# Designing a minibinder for a Paraburkholderia TonB family protein

Target, a TonB family protein from an unclassified Paraburkholderia: MNPSFDAALRAAVQSALRYPESARMAGVSGRTRVAFTYRDGAVSDVRVVVSSGVGQLDRAALAAVHDAAYPKPAPELAGKTLSKQLWVTFALDDAQ

Starting binder, 64 residues: RTIIIYFSEVRRSLAAARRRAEAQAARQPDDGGPLNVIFRDPENDDISVVAFPSIDEVFRLLAQ

Predicted starting complex, target first:
């Protein structure tokens, strides 16, 4: 599924995301828009393009992009550069 | 040339998405350079940009 490859990049970031404990305990939520370049299983040029307004959240979003375990490219993408932007959302759940 | 492809439209009909992509490309001068494709998913506001040599290559990837 190759809309599924795009979804897999997003899922890898989501799986690496950690809500900073102090922000969660303080009831701080938001979203950070990140940009990065993907090529052959690795990322580069990782940056915040729209800040959440909270440095802790922005740093956690960047860390998730750096820490994610990315899939290898499909053959049609081998050696190609993919530029991606996505929202990283920190929402307060009622799960404790 | 630059075209925009929505993943929601690809899920609905690959053939229709291809016809829209071809129509977009036909409206732009062909300078012999690569096709820059912007993939959008309106459900989560993601943007992905990749350069391809042709629409055939794009839809070969999307058909997998």
């Amino acid at each position: 599924m190759n809309p599924s490859f795009d979804a897999a990049l997003r899922a890898a970031v989501q799986s690496a995301l950690r809500y900073p404990e102090s922000a969660r305990m303080a009831g701080v939520s938001g979203r950070t828009r990140v940009a990065f370049t993907y090529r052959d299983g690795a990322v580069s040029d990782v940056r915040v393009v729209v800040s959440s307004g909270v440095g802790q959240l922005d740093r956690a979003a960047l860390a998730a992009v750096h820490d994610a375990a990315y899939p290898k490219p499909a053959p049609e993408l081998a050696g190609k550069t993919l530029s991606k932007q996505l929202w990283v959302t920190f929402a307060l759940d009622d799960a404790q | 040339r630059t075209i925009i492809i929505y993943f929601s439209e690809v899920r609905r009909s690959l053939a229709a998405a291809r016809r829209r992509a071809e129509a977009q490309a036909a409206r732009q001068p062909d300078d012999g350079g690569p096709l820059n494709v912007i993939f959008r998913d309106p459900e989560n506001d993601d943007i992905s940009v990749v350069a391809f040599p042709s629409i055939d290559e794009v839809f070969r990837l999307l058909a997998q």

The binder's third strand pairs with a target strand through backbone hydrogen bonds to Ser83 and Gln85. Around this pairing, the target offers charged side chains (Asp6, Arg10, Arg33, Glu76, Lys80, Lys84) and nonpolar ones (Pro3, Leu77, Leu82, Leu86, Trp87). The binder's first and third helices also touch the target.

All structures and effects on binding here are computed, not measured. Each round mutates the baseline, meaning the best design so far, and is judged against it.

## Round 1

Problem: How would you characterise the impact of Ser48Gln on the bound state?

Solution: The bound state is predicted to be greatly destabilised, so the baseline stays. Binder Ser48, in the third strand, hydrogen-bonds to target Asp6 and Lys84 and rests against Leu82. The variant cannot be placed reliably, perhaps because glutamine is too long to reproduce those bonds.

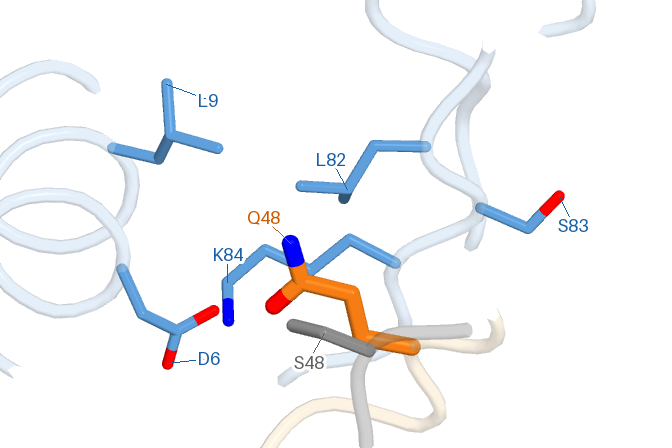
Ser48Gln overlaid on the baseline pose, with the old side chain gray, the new one orange, and target residues including Asp6, Leu82 and Lys84 blue. Here and below, any dashes link polar atoms that lie close in one sampled model; some don't hold up in repeat predictions, and the text doesn't count them.

## Round 2

Problem: Arg60Tyr would impair recognition of the target. True or not?

Solution: True, predicted recognition is severely impaired, and the mutation is dropped. Arg60, in the binder's third helix, has no lasting contact with the target, yet tyrosine leaves the binding arrangement uncertain. The contacts do not explain this loss.

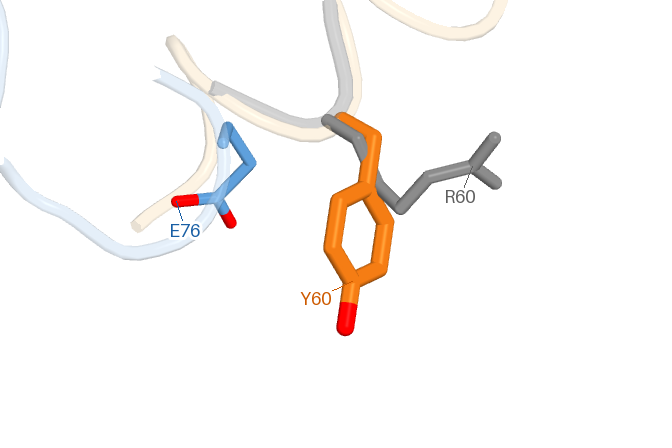
Arg60Tyr overlaid on the baseline pose, with target Glu76.

## Round 3

Problem: What does Ser48His do to the strength of the complex?

Solution: It is predicted to weaken it sharply, so serine stays. No dependable complex emerges. Histidine can form hydrogen bonds, but its ring probably fits poorly where serine's small hydroxyl links target Asp6 and Lys84.

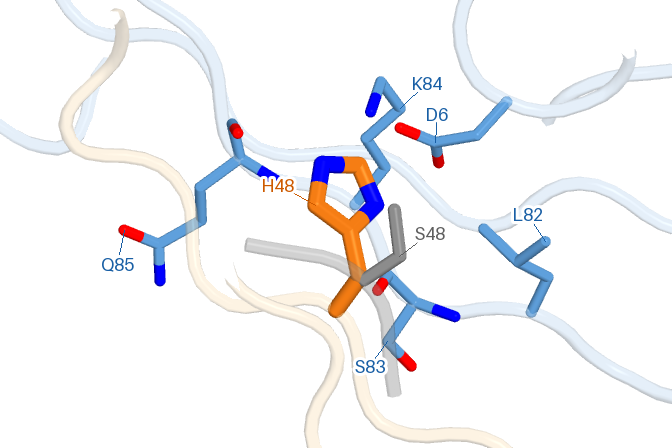
Ser48His overlaid on the baseline pose, with target Asp6, Leu82 and Lys84.

## Round 4

Problem: Is the Ser48Asp variant better, worse or a tie?

Solution: Far worse in predicted binding, and it is discarded. Serine's contacts give way to an unsettled pose. Aspartate might attract target Lys84, but it cannot ordinarily donate a hydrogen bond to target Asp6 and would likely repel it.

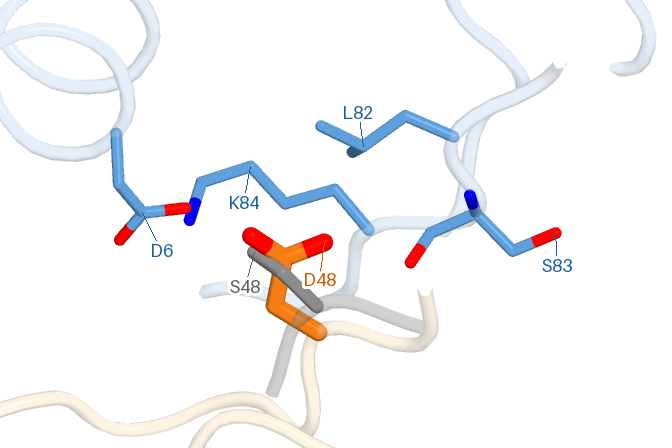
Ser48Asp overlaid on the baseline pose, with target Asp6, Leu82 and Lys84.

## Round 5

Problem: How does Val49Glu affect the bound state?

Solution: The modelled bound state is stabilised, and this variant becomes the baseline. Either residue at this third-strand position pairs with target Ser83, backbone to backbone. Elsewhere, binder Asp46 gains packing against target Lys84, and binder Val50 against target Lys80. Glutamate adds no contact of its own, so the benefit may come from a subtly better-seated strand.

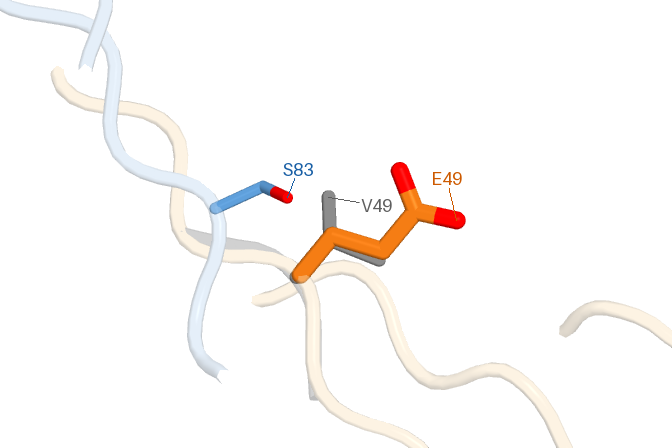
Val49Glu beside target Ser83.

## Round 6

Problem: Leu62Tyr would impair recognition of the target. True or not?

Solution: True, recognition is predicted to suffer, so leucine stays. Leu62, in the binder's third helix, lies against target Asn2. Tyrosine instead touches target Met1 and hydrogen-bonds to the backbone of Met1 and Asn2. However, binder Ser48 loses its packing with target Leu82, as does binder Leu61 with target Leu77. The new bonds apparently do not repay that cost.

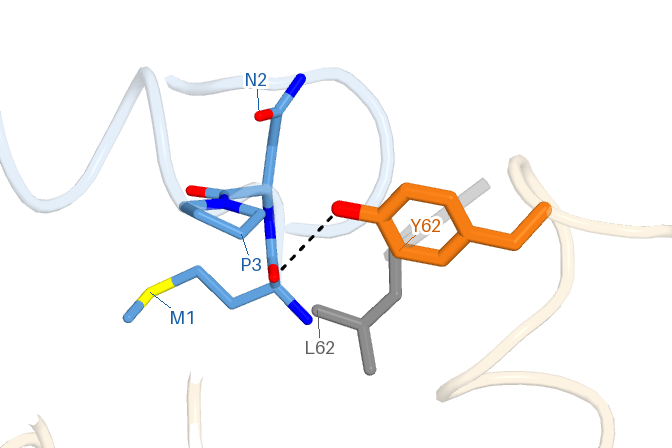
Leu62Tyr near target Met1, Asn2 and Pro3, with the old binder overlaid on the new pose.

## Round 7

Problem: What does Phe52Glu do to the strength of the complex?

Solution: It greatly weakens the modelled complex and is dropped. Phe52, in the binder's third strand, leans on target Lys80, whereas the variant has no reliable placement. Although glutamate complements lysine's charge, the position seems to need a ring against lysine's hydrocarbon stem.

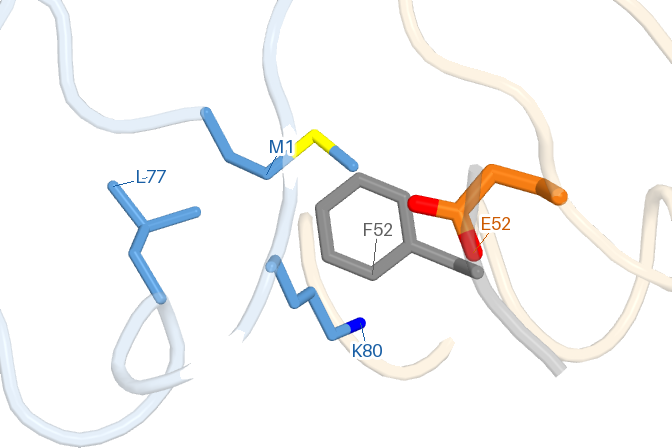
Phe52Glu with target Met1, Leu77 and Lys80.

## Round 8

Problem: Which tag fits Asp45Ala: better, worse or tie?

Solution: Worse, by a wide predicted margin, so the baseline holds. Third-strand Asp45 meets target Arg33 through a salt bridge and a backbone hydrogen bond, and both hydrogen-bonds to and rests against target Trp87. With alanine the pose is uncertain, plausibly because a methyl group cannot replace the side-chain interactions.

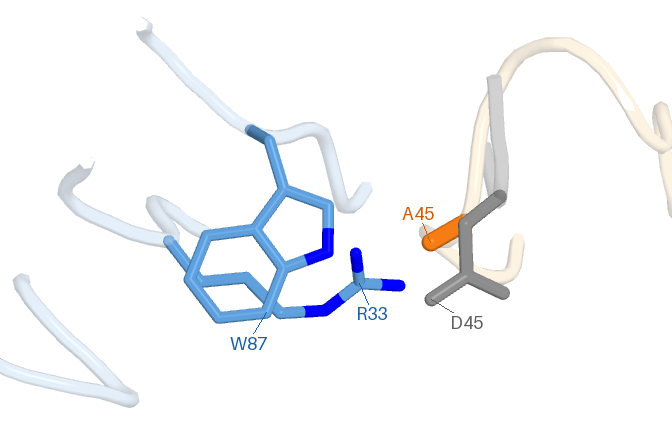
Asp45Ala overlaid on the baseline pose, with target Arg33 and Trp87.

## Round 9

Problem: How would you characterise the impact of Asp46Trp on the bound state?

Solution: The computed bound state is strongly destabilised, and aspartate stays. Despite lying near the target's negative Asp6, third-strand Asp46 forms salt bridges with target Arg10 and Lys84 and packs against Lys84 and Leu86. Tryptophan yields no convincing complex. Lost charge, added bulk or both could be responsible.

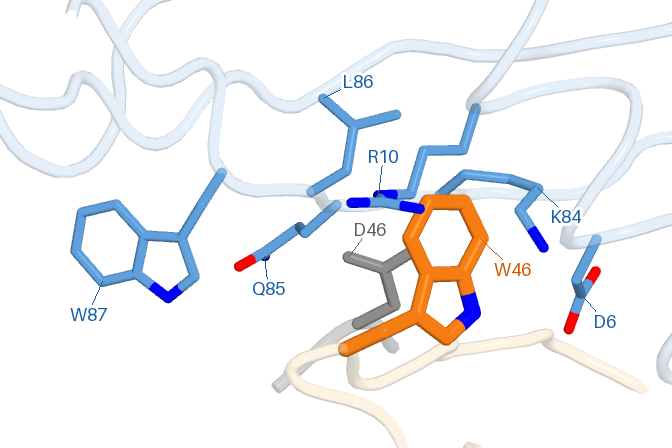
Asp46Trp with target Asp6, Arg10, Lys84 and Leu86.

## Round 10

Problem: Ser48Gly would impair recognition of the target. True or not?

Solution: True, predicted recognition falls steeply, and serine is kept. Glycine removes the hydroxyl that bonds to target Asp6 and Lys84, and the binder finds no settled position. Small size alone appears insufficient, and glycine's flexibility may also loosen the strand.

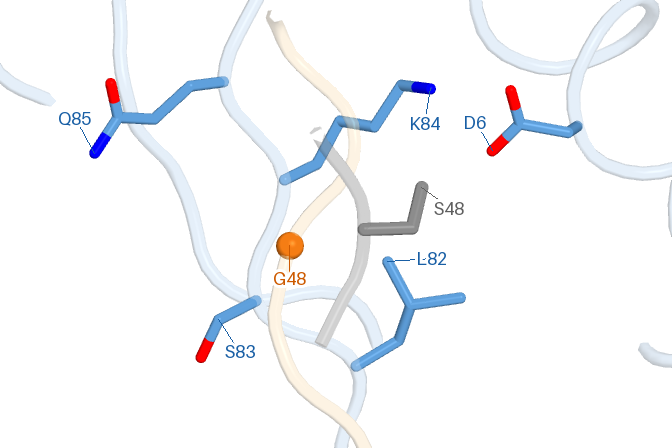
Ser48Gly overlaid on the baseline pose, with target Asp6, Leu82 and Lys84.

## Round 11

Problem: What does Ala25Leu + Arg40Tyr + Ile47His + Leu61Ala do to the strength of the complex?

Solution: It is predicted to strengthen it, and all four mutations enter the baseline. Third-strand His47 keeps isoleucine's backbone pairing with target Gln85, while adding packing there and a hydrogen bond to target Arg33. In the third helix, Leu61 touches target Asn2, Glu76 and Leu77, whereas alanine reaches only Glu76. Binder positions 25 (second helix) and 40 (second strand) make no consistent target contact before or after.

Elsewhere, binder Phe7 gains contact with target Asn2, binder Arg11 meets target Pro3, and binder Asp41 forms a salt bridge with target Arg10. Binder Asp46 gives up its packing and salt bridge with target Lys84 but escapes the like charge of Asp6. His47 is a plausible contributor, though no single mutation can be credited.

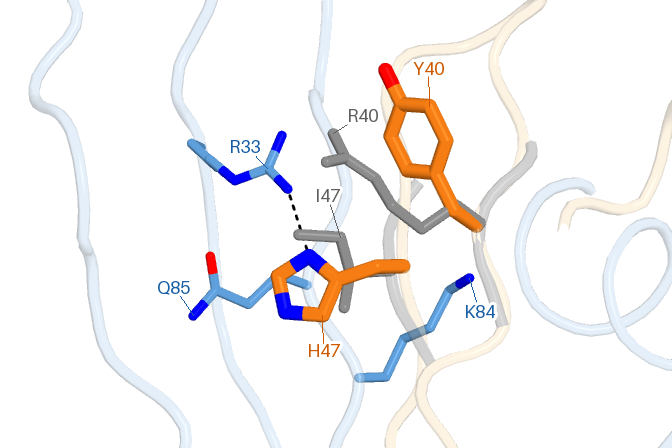
Ile47His and Arg40Tyr with target Arg33, Lys84 and Gln85.

## Round 12

Problem: Is the Ala51Asn variant better, worse or a tie?

Solution: A predicted tie, which leaves the baseline unchanged. Both residues at this third-strand position merely graze target Lys80, suggesting that neither side chain contributes much.

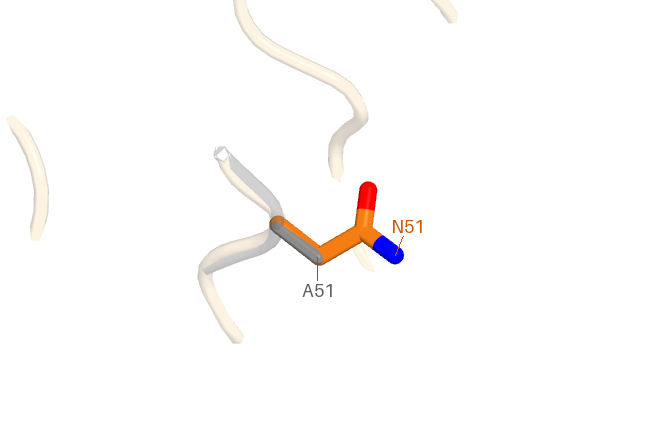
Ala51Asn, with no target residue near enough to draw.

## Round 13

Problem: How does Ser48Asp affect the bound state of the current baseline?

Solution: The bound state is predicted to be destabilised, so serine remains. Aspartate packs against target Met1, Leu82 and Lys84 and forms a salt bridge with Lys84, but replaces serine's hydrogen bond to Asp6 with a close approach of like charges. Binder Asp46 also loses a hydrogen bond to the backbone of target Trp87. The penalty is milder than in round 4, yet the salt bridge still seems unable to offset these costs.

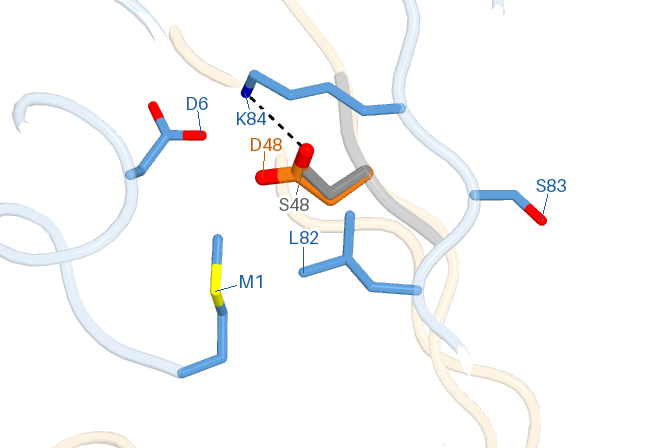
Ser48Asp with target Met1, Asp6, Leu82 and Lys84.

## Round 14

Problem: Phe52Tyr would impair recognition of the target. True or not?

Solution: Not true; recognition is predicted to improve, and Tyr52 joins the baseline. It keeps phenylalanine's contact with target Lys80, adds packing against Glu76, and hydrogen-bonds to Glu76 and the backbone of Met1. Binder Ala51 gains a backbone hydrogen bond to target Lys80, while binder Arg11 and Val50 lose their packing with target Pro3 and Lys80, respectively. Unlike glutamate, tyrosine adds a polar group while preserving the ring, which probably explains the difference.

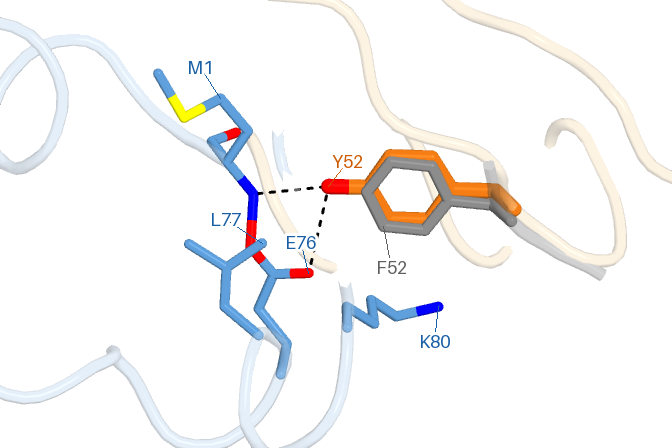
Phe52Tyr with target Met1, Glu76, Leu77 and Lys80.

## Round 15

Problem: What does Asp41Lys do to the strength of the complex?

Solution: It is expected to weaken it drastically and is dropped. Asp41, in the binder's second strand, forms a salt bridge with target Arg10 while lying near target Asp6. The lysine variant has no trustworthy pose. Turning attraction to Arg10 into repulsion likely outweighs any relief near Asp6.

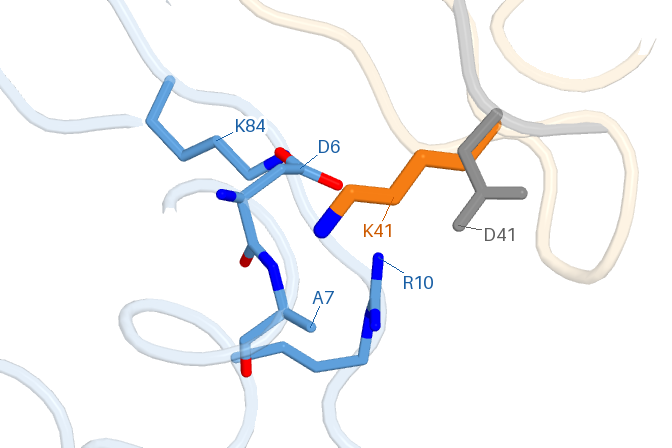
Asp41Lys overlaid on the baseline pose, with target Asp6, Arg10 and Lys84.

## Round 16

Problem: Which tag fits Phe7Tyr + Phe39Leu + Glu49Arg + Tyr52Asn: better, worse or tie?

Solution: Far worse in predicted binding, so none is kept. First-helix Tyr7 retains target Pro3 and Asp6 and adds a hydrogen bond to Asp6, but loses Met1 and Asn2. Second-strand Leu39 loses phenylalanine's contact with target Met1. Binder Arg49 preserves the backbone pairing with target Ser83, while binder Asn52 trades all of tyrosine's contacts for a backbone hydrogen bond to target Lys80.

Among other shifts, salt bridges appear from binder Asp45 and Glu57 to target Arg33 and Lys80, respectively. Lost aromatic contacts may outweigh these gains, but the mutations' effects cannot be separated.

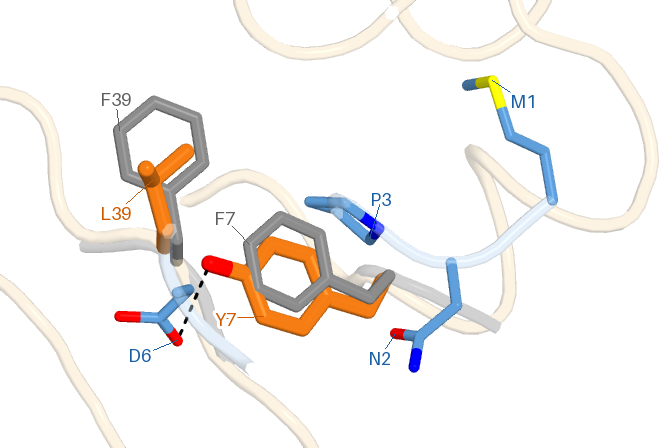
Phe7Tyr and Phe39Leu with target Met1, Asn2, Pro3 and Asp6.

## Round 17

Problem: How would you characterise the impact of Phe7Arg + Arg11Leu + Ser48Trp + Ala61Leu on the bound state?

Solution: The modelled bound state is heavily destabilised, and the baseline stands. Binder Arg7 abandons phenylalanine's packing against target Met1, Asn2, Pro3 and Asp6 and brings positive charge near target Arg10. In the same helix, Leu11 loses arginine's faint touch on target Pro3. Binder Trp48 lies against target Met1, Leu82 and Lys84 without serine's hydrogen bonds, and binder position 61 still touches target Glu76. Binder Tyr52 also loses its hydrogen bonds. Positions 7 and 48 are likely suspects, though neither is isolated here.

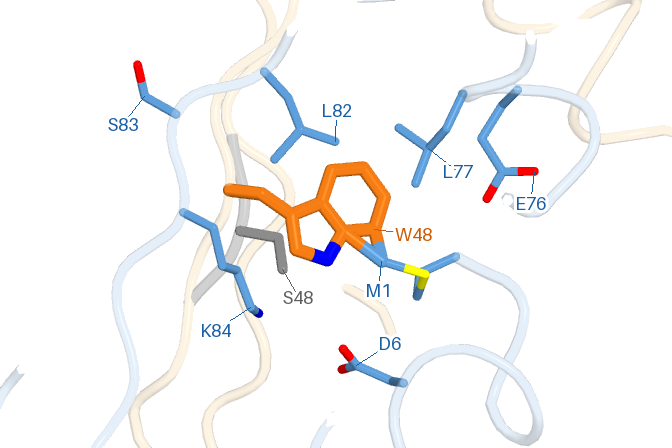
Ser48Trp with target Met1, Asp6, Leu82 and Lys84.

## Round 18

Problem: Asp45Met + Ser48Thr + Ala61Phe + Gln64Val would impair recognition of the target. True or not?

Solution: True, predicted recognition is impaired, and the set is dropped. Binder Met45 keeps the backbone hydrogen bond to target Arg33 but loses Trp87. Binder Thr48 preserves serine's contacts and adds target Met1. Binder Phe61, like alanine, touches target Glu76, and terminal Val64 turns a glancing contact with target Asn2 into a backbone hydrogen bond. Binder Tyr52 no longer hydrogen-bonds to target Glu76. The losses at Trp87 and Glu76 may explain the decline, and threonine's own effect remains unknown.

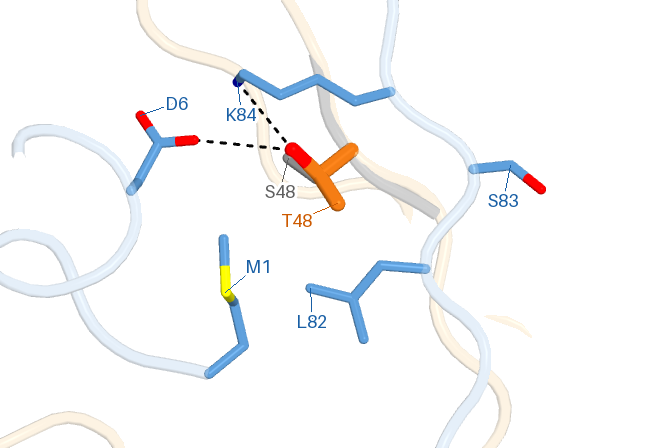
Ser48Thr with target Met1, Asp6, Leu82 and Lys84.

## What this target wants from a binder

The best design comes from round 14 and is predicted to bind far better than the start. It carries Ala25Leu + Arg40Tyr + Ile47His + Val49Glu + Phe52Tyr + Leu61Ala.

Final sequence: RTIIIYFSEVRRSLAAARRRAEAQLARQPDDGGPLNVIFYDPENDDHSEVAYPSIDEVFRALAQ

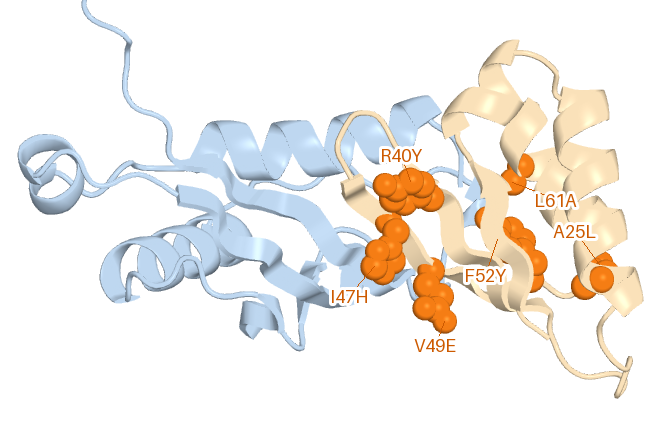
The whole final complex, with the target pale blue, the binder pale orange, and side chains that differ from the start as orange spheres.

The predictions favor a binder strand whose positions 47 and 49 pair with the backbone of target Gln85 and Ser83. Glutamate beats valine at 49, while histidine at 47 is supported only as part of a group. Between them, position 48 favors serine, whose small hydroxyl links target Asp6 and Lys84.

They also favor aspartates at binder positions 41 and 46, facing target Arg10, and at 45, beside target Arg33 and Trp87. Position 52 does best with tyrosine, which combines packing against target Lys80 with hydrogen bonds to Glu76 and Met1. Binder Phe7 and Phe39 cover the target's N-terminus and appear worth keeping, though that evidence comes from combined mutations.

The predictions argue against enlarging Ser48 substantially, making it acidic or removing its side chain, against replacing the interface aspartates, and against losing the ring at 52. Tyrosine at binder position 60 or 62 also fares poorly. A new hydrogen bond or salt bridge is no guarantee of better predicted binding when established contacts are lost along the way.